# Minibinder against a mycobacterial deazaflavin-dependent oxidoreductase

The target was a nitroreductase family deazaflavin-dependent oxidoreductase from Mycobacteriales, possibly one domain of it. The binder was a 63-residue minibinder.

Target sequence: MPVSEVKHVNEAVIAEFRANAGKVGGILDGIPVVLLHHTGAKTGQPRITPLCLFELGDRRFVPGSFSGRPIDPAWVHNVRAHPDIRAEIGTHTYTATARELPTTERDPIFNQLAETIPTYAQYQARTERVIPIFELTNLRRIDN

Starting design: GKTPLELFKEELERLVAAYRARLGLPPGTSPRAVGNAAAASATVPEKDLDKLAFLPLDSPEDD

All structures and binding effects below were computed from models, so each is a prediction and not a measurement.

## The site

The target's surface combined helix residues such as V9, V13 and E16, strand residues such as V33 and L51, and loops around I27 and F66. Much of it was apolar, with charge at E16, R69 and R126. The starting binder met it with three helices and a C-terminal tail. L5, F8 and K9 on helix 1 faced the target's V9 to E16 stretch, N36 on helix 2 met P118 and T119, and D50 on helix 3 paired with R69. In the tail, L57 rested against V33 and D58 hydrogen-bonded around S65 to S67.

## Helix 1 and the pocket around V33

The first variant carried L5F on helix 1, with S59L and E61A in the tail. With these introduced into the binder, binding to the target was predicted to weaken sharply, and the starting design remained the working design. L5 had lain against the target's A12, V13 and E16, S59 had hydrogen-bonded to N10, and E61 had rested on T49. The model could not place this variant reliably, so no new contacts could be read. Losing two polar side chains from the tail may have hurt, but the three mutations were not separated.

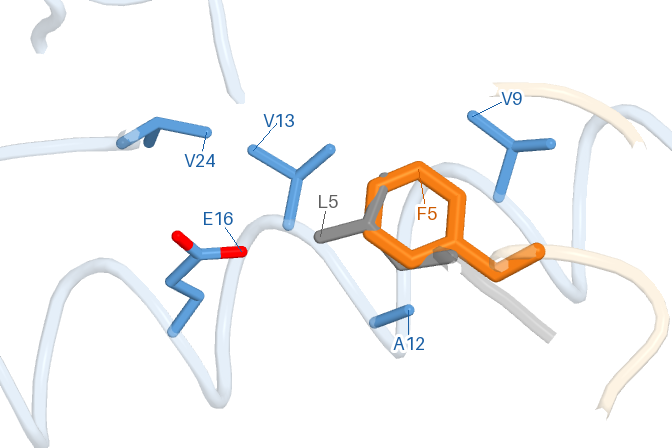
L5F, with the old side chain in gray, the new one in orange and target residues V9, A12, V13, E16 and V24 in blue. Each close-up shows one of several predicted models, with close polar atoms joined by dashes; the description keeps to bonds found in a majority of the models.

The next variant combined E13R on helix 1, K51F on helix 3 and L57F in the tail. Together the mutations were predicted to boost affinity for the target by a large margin, and all three were carried forward. R13 kept the contact with the target's I27 that E13 had made. K51 had only grazed M1, while F51 lay firmly against it. L57 had touched V33 alone; F57 reached V24, L28, I31, V33 and C52, and its backbone hydrogen-bonded to the backbone of C52. A larger aromatic side chain probably filled this apolar pocket better, though the gain belongs to the trio.

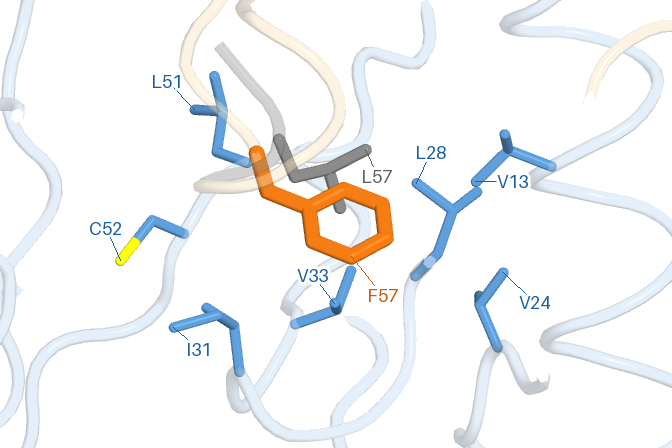
L57F beside target residues V13, V24, L28, I31, V33, L51 and C52.

F57W was then tried alone. Affinity after F57W stood, by prediction, below that of the working design, which kept F57. The binder shifted on the target. W57 kept L28 and gained V9, V13 and P50, with a hydrogen bond from its backbone to N10, but it gave up V24, I31, V33 and C52. On helix 2, N36 lost T119 and A39 lost Q122 and Y123. The bulkier tryptophan was probably too large for the place phenylalanine had taken.

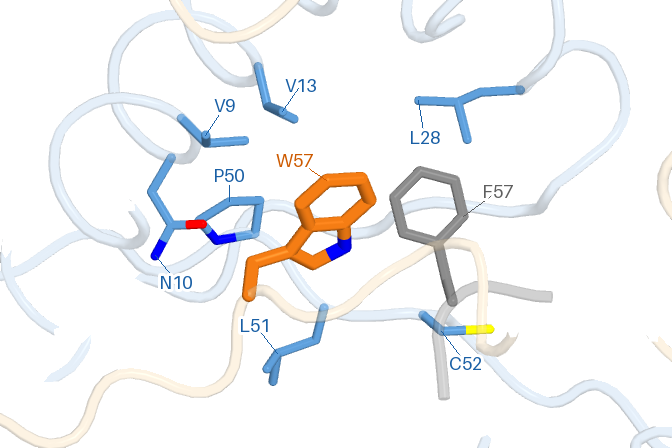
F57W, with the old binder laid onto the new pose, near target residues V9, N10, V13, L28, P50, L51 and C52.

## The end of helix 3 and helix 2 beside T119

P56F changed the residue just before F57. The mutant was predicted to bind the target more avidly than the working design, by a plain margin, and P56F was kept. P56 had touched the target's T119, Y120 and Y123. F56 held T119 and exchanged the two tyrosines for I117, while the backbone at 56 still hydrogen-bonded to Y120. The side chain of R32 also gained a hydrogen bond to the backbone of L28. F57 lost C52 but picked up L51. The larger hydrophobic side chain beside I117 probably helped.

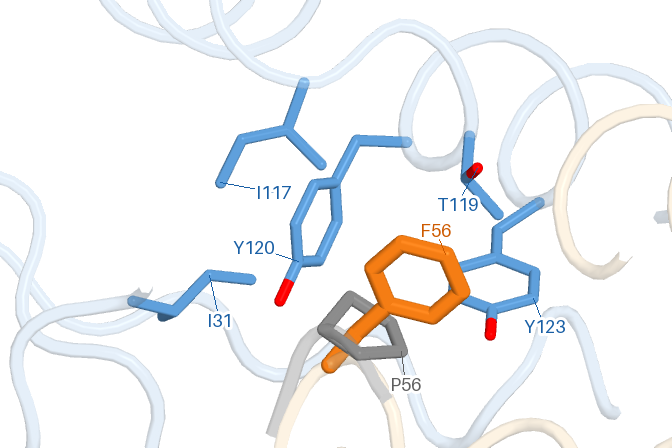
P56F beside target residues I31, I117, T119, Y120 and Y123.

The following variant paired N36H on helix 2 with F57L in the tail. I'd call the pair a loser for binding the target, with a large predicted drop, and neither was kept. N36 had rested on P118 and T119 and hydrogen-bonded to both the side chain and the backbone of T119. H36 kept the side-chain bond, lost the backbone one and moved onto I117 and P118. L57 touched only V33 and L51, missing V24, L28 and I31. Leucine's smaller surface may explain the thinner pocket contact, but the two effects were not separated.

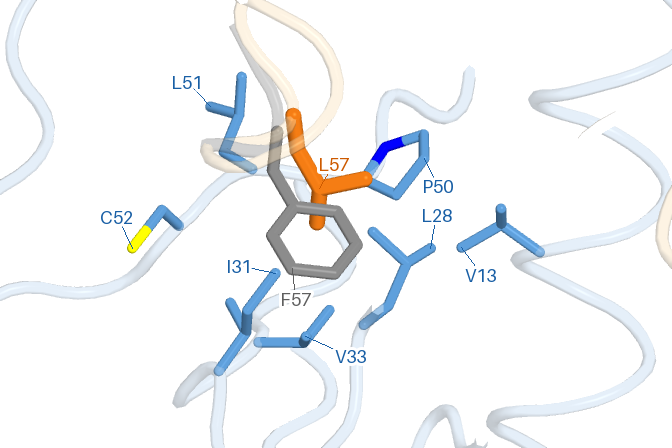
F57L beside target residues V13, L28, I31, V33, P50, L51 and C52.

## Helix 3 near R69 and R126

E46Q was made alone on helix 3. With it introduced into the binder, binding to the target was predicted to stay about the same, so the working design kept E46. The glutamate had formed a salt bridge with the target's R69. The uncharged glutamine could not, though it still lay against that arginine, and P60 in the tail gained a contact with V6. The binder's D50 also paired with R69, which may have softened the loss of one charge.

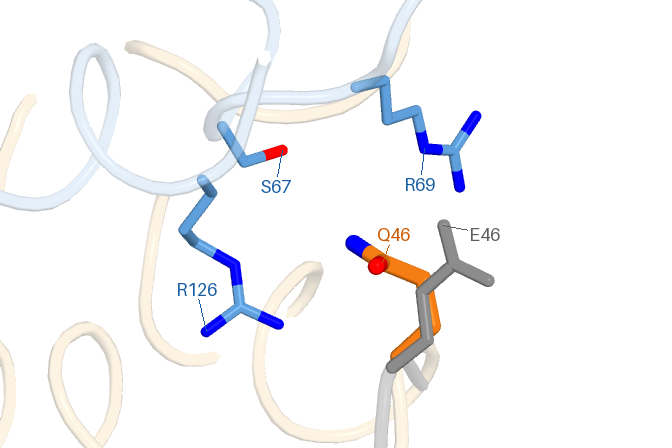
E46Q beside target residues S67, R69 and R126.

Next came L49K on helix 3 with E61D in the tail. Together they were predicted to compromise affinity for the target, plainly but not drastically, and both were dropped. L49 had barely met the target's R126, and K49 set a second positive charge near it. E61 had hydrogen-bonded to T49 and touched W75; the shorter D61 lost both and rested on F66. E46 gained a salt bridge with R126, while the backbones of A39 and S41 lost their hydrogen bonds to it. Repulsion between K49 and R126 is a likely contributor, though E61D may have mattered too.

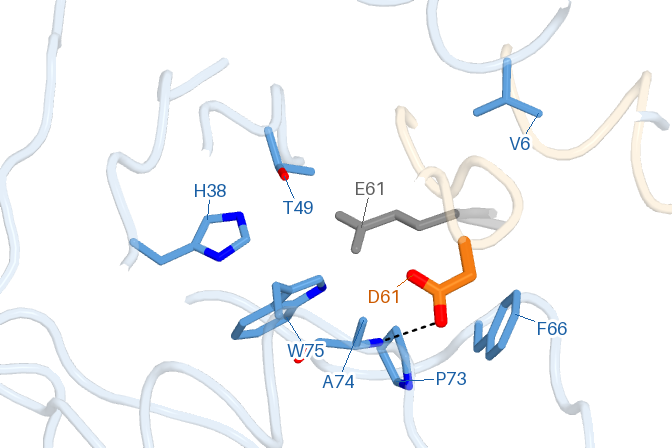
E61D beside target residues V6, H38, T49, F66, P73, A74 and W75.

Another variant joined G35N on helix 2, E46Y on helix 3 and F57N in the tail. Affinity after this set stood far below that of the working design, by prediction, and nothing was carried forward. N35 only skimmed T119 and Y123. Y46 lost the salt bridge with the target's R69 but lay across S67, G68 and R69 and hydrogen-bonded to the backbone of G68. N57 left the whole pocket from V24 to L51 and touched only F66. A small polar side chain probably suited that apolar pocket poorly, but the variant does not isolate position 57.

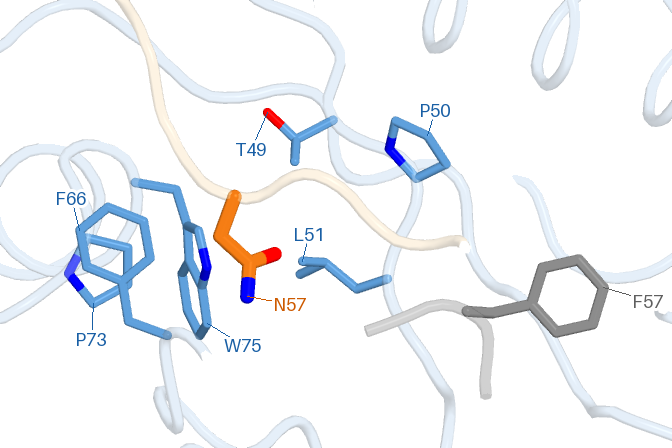
F57N, with the old binder laid onto the new pose, near target residues T49, P50, L51, F66, P73 and W75.

## The I27 contact and the T119 edge

L55A on helix 3 and P60A in the tail were tested together. The double mutant was predicted to bind the target far less avidly than the working design, which stayed unchanged. L55 had covered the target's I27; A55 lost it and only brushed Y120 and Y123. A60 kept F66 but lost R69. The binder shifted, and R32 lost its hydrogen bonds to the backbones of L28 and D29, as N36 did to that of T119. Trimming two hydrophobic side chains probably left less apolar contact, and their shares are unknown.

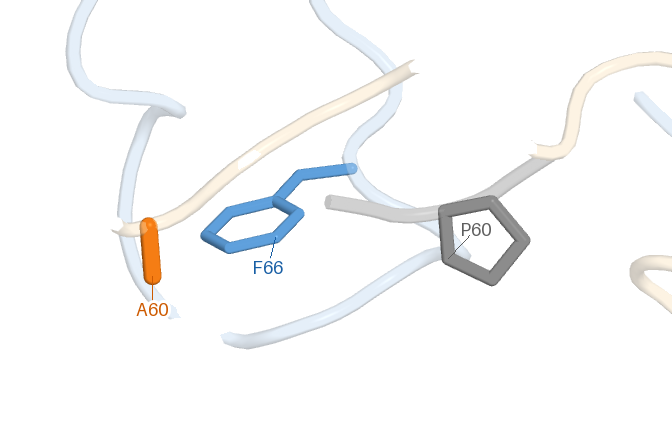
P60A, with the old binder laid onto the new pose, near target residue F66.

N36S was a single mutation on helix 2. I'd call it a loser for binding the target, as the prediction fell a long way, and N36 stayed. In the working design, N36 touched the target's P118 and T119 and hydrogen-bonded to the side chain and backbone of T119. The model gave no dependable placement for S36, so its contacts are unknown. Serine is shorter than asparagine and may not have reached T119 in the same way.

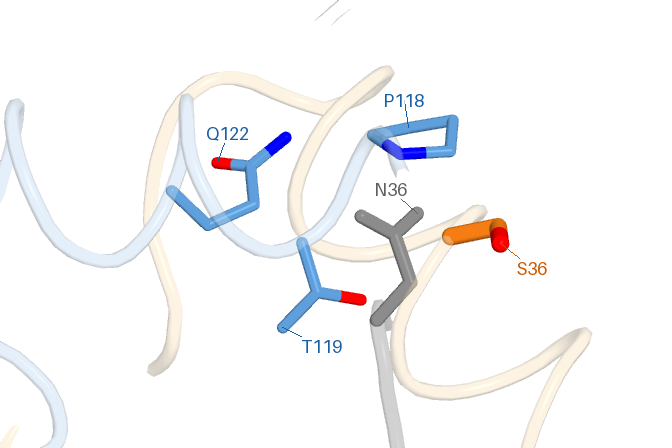
N36S, with the variant laid onto the earlier design's pose, near target residues P118, T119 and Q122.

## Helix 1 beside E16 and helix 3 beside V9

L5Y on helix 1 and F54Y on helix 3 came as a pair. With both introduced into the binder, binding to the target was predicted to improve plainly, and both joined the working design. Y5 kept L5's contacts with the target's A12, V13 and E16 and added a hydrogen bond to E16. Y54 stayed on V9 but left V6, which F8 then covered. E61 gained contact with H8 and a hydrogen bond to its backbone. The new polar group near E16 is a plausible source of the gain, though Y54 was not tested apart from it.

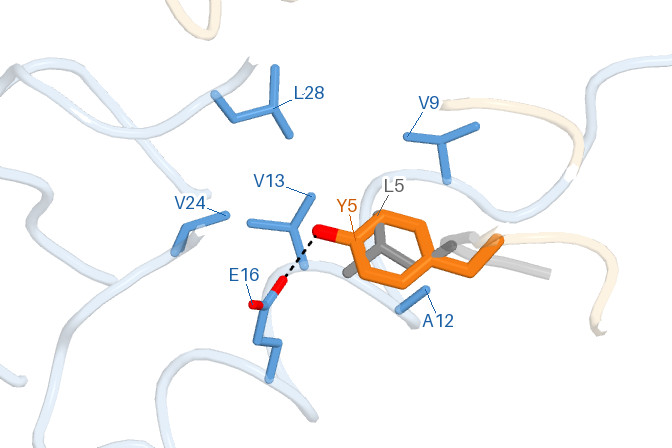
L5Y beside target residues V9, A12, V13, E16, V24 and L28.

A triple variant followed, with K9R on helix 1 and E46Q and F51K on helix 3. The set was predicted to compromise affinity for the target by a plain margin, and none of it was kept. K9 had formed a salt bridge with the target's E16 and a hydrogen bond to the backbone of G25; R9 had neither and lay on G26 and I27. Q46 stayed on R69 without the salt bridge. F51 had covered V3 and V6, while K51 held no lasting contact. Exchanging an aromatic for a charged side chain beside two valines probably cost something, but the three effects remain mixed.

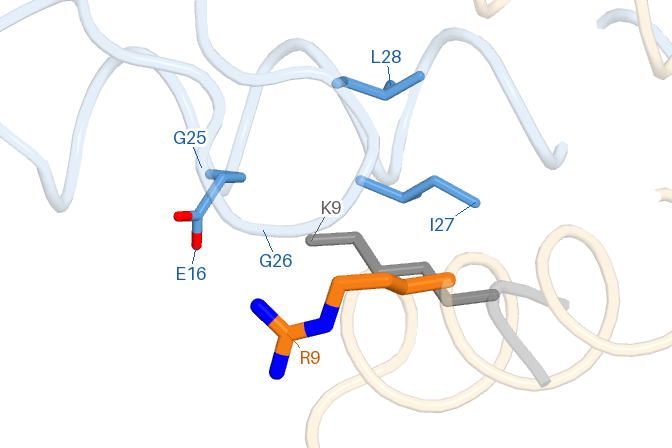
K9R beside target residues E16, G25, G26, I27 and L28.

The next set was L12F on helix 1, D50N on helix 3 and D63N at the C-terminus. Affinity after these mutations stood far below that of the working design, by prediction, and all were dropped. L12 had rested on the target's I27, and D50 had formed a salt bridge with R69. D63 had touched F66, P73 and A74 and hydrogen-bonded to the backbone of A74. The variant could not be placed with confidence, leaving its contacts unread. Removing the negative charge at 50 may have weakened the pairing with R69, but no single mutation can be blamed.

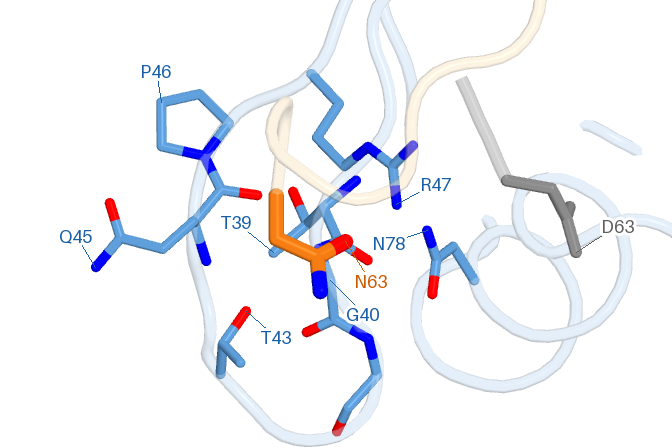
D63N, with the variant laid onto the earlier design's pose, near target residues T39, G40, A41, T43, Q45, P46, R47 and N78.

Y5F on helix 1 and F57L in the tail formed another pair. The double mutant was predicted to bind the target far less avidly than the working design, and Y5 and F57 were retained. F5 stayed on the target's A12 and V13 but lost both contact and hydrogen bond with E16. L57 held V13, I31, V33 and L51 but lost V24 and L28. K9 also lost its hydrogen bond to the backbone of G25, and R32 lost those to L28 and D29. Phenylalanine has no hydroxyl to bond with E16, a likely part of the drop.

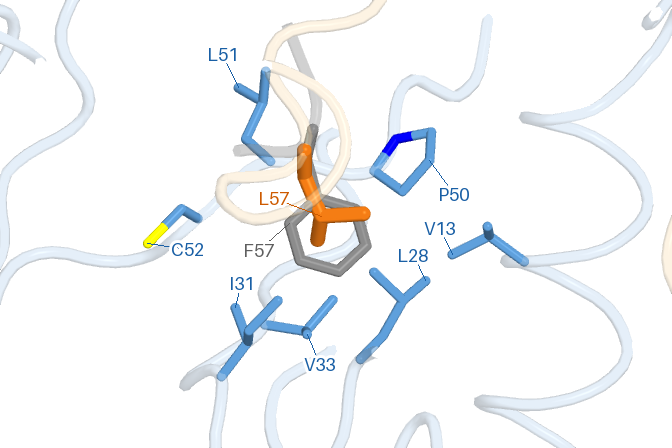
F57L beside target residues V13, L28, I31, V33, P50, L51 and C52.

Y54L was made alone on helix 3. I'd call it a loser for binding the target, with a large predicted fall, and Y54 was kept. Both side chains lay against the target's V9, so the direct contact does not explain the result. Elsewhere, Y5 and K9 lost their polar contacts with E16, and F8 lost V6, although Y5 gained a hydrogen bond to the backbone of G25. Leucine lacks tyrosine's aromatic ring, which may matter at this spot.

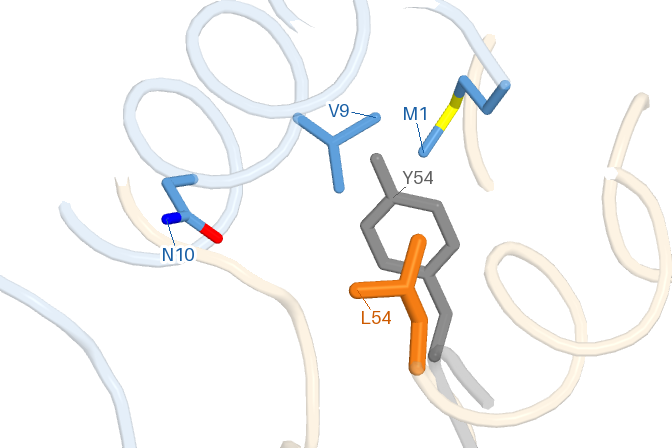
Y54L beside target residues M1, V9 and N10.

## The outer helix 1 face and the tail

E11K and L12K on helix 1 were combined with K47R on helix 3. With the three introduced into the binder, binding to the target was predicted to weaken greatly, and the working design did not change. E11 had only skimmed the target's M1 and V3, K47 had done the same with V3, and L12 had rested on I27. The model offered no reliable placement, so the new contacts are unknown. A charged lysine in place of leucine beside I27 was probably unfavorable, but the variant does not isolate it.

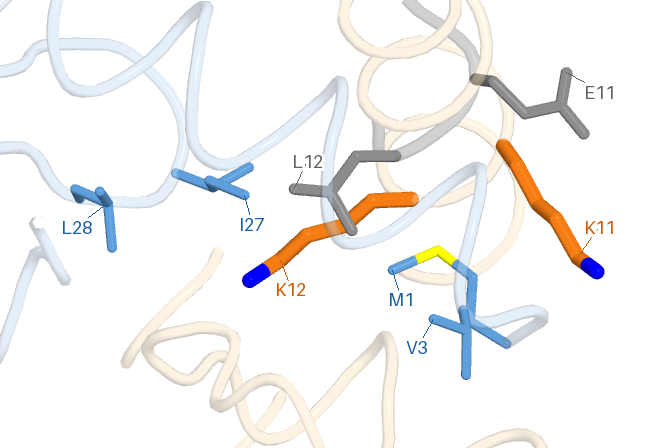
L12K and E11K beside target residues M1, V3, I27 and L28.

The next variant held F8Y and R13E on helix 1 and N36D on helix 2. Together they were predicted to compromise affinity for the target severely, and none was kept. Y8 stayed on V9 and exchanged V6 for M1. E13 lost R13's contact with I27. D36 only grazed P118 and gave up T119, to which the backbone of N36 had hydrogen-bonded. The binder shifted, and K9 lost both its salt bridge with E16 and its hydrogen bond to the backbone of G25. Losing the T119 contact probably contributed, though the shares cannot be divided.

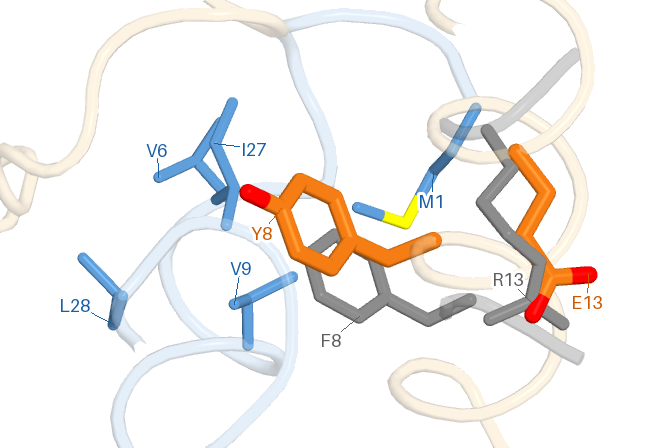
F8Y and R13E beside target residues M1, V6, V9, I27 and L28.

D58L and D63Q both altered the tail. Affinity after the pair stood far below that of the working design, by prediction, and both aspartates stayed. D58 had hydrogen-bonded to the target's S65 and to the backbones of F66 and S67; L58 kept no steady contact. D63 had touched F66, P73 and A74, while Q63 retained only a hydrogen bond from its backbone to R47. E46 also lost its salt bridge with R69. Leucine's side chain cannot hydrogen-bond, which probably explains part of the fall.

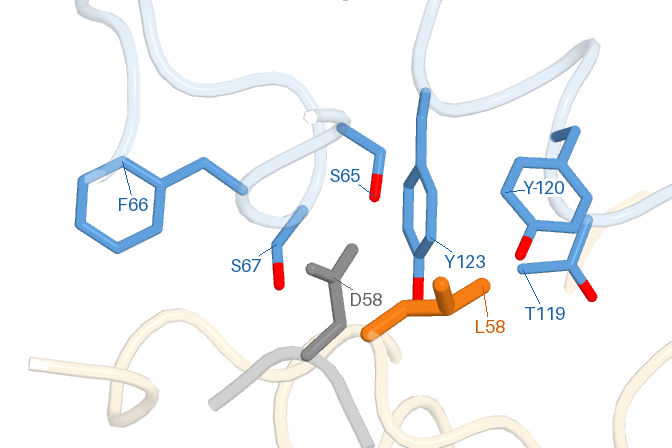
D58L beside target residues S65, F66, S67, T119, Y120 and Y123.

## The final design

The best design overall was the one that gained L5Y and F54Y, on top of E13R, K51F, L57F and P56F. It was predicted to bind far better than the starting design, with a confidently modelled interface.

Final design: GKTPYELFKEELRRLVAAYRARLGLPPGTSPRAVGNAAAASATVPEKDLDFLAYLFFDSPEDD

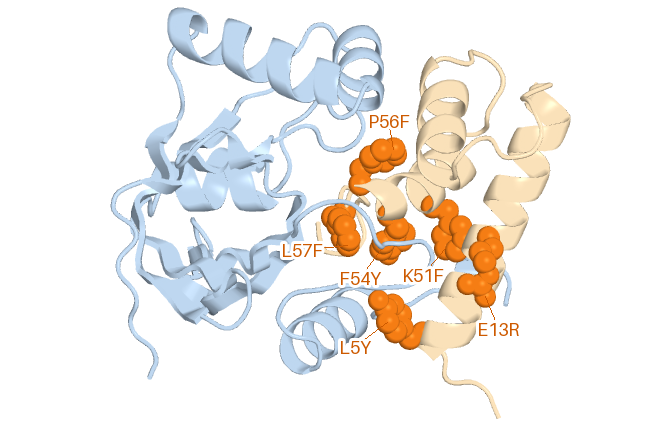
The whole final complex, with the target in pale blue, the binder in pale orange and the side chains that differ from the start as orange spheres.

## What this target wants from a binder

The predictions favored a large aromatic group at the end of helix 3. Position 57 sat in the apolar pocket formed by the target's V13, V24, L28, I31, V33 and L51. Phenylalanine served best there: tryptophan alone did worse, and leucine and asparagine appeared only in poorer combinations. At 56, phenylalanine beat proline beside I117 and T119. At 54, tyrosine clearly beat leucine near V9, but its advantage over phenylalanine was never isolated. F51 suited V3 and V6, and lysine there did worse in company.

On helix 1, tyrosine at 5 was favored, resting on A12 and V13 and hydrogen-bonding to E16; phenylalanine failed there twice, each time with other mutations. K9 added a positive charge opposite E16. L12 and L55 covered I27, and every variant that altered either one lost ground, though never through that change alone. Arginine at 13 came in with a successful group, so its own worth is unsettled.

Asparagine at 36 looked hard to replace beside P118 and T119: serine failed alone, and histidine and aspartate failed in combinations. Acids suited D50 near R69, and D58 and D63 along the loops from S65 to A74, although their replacements were tested only in groups. E46 was more forgiving, since glutamine alone made little difference.

The predictions advised against polar or undersized side chains in the pocket at 57, lysine near R126, and loss of the tail's aspartates.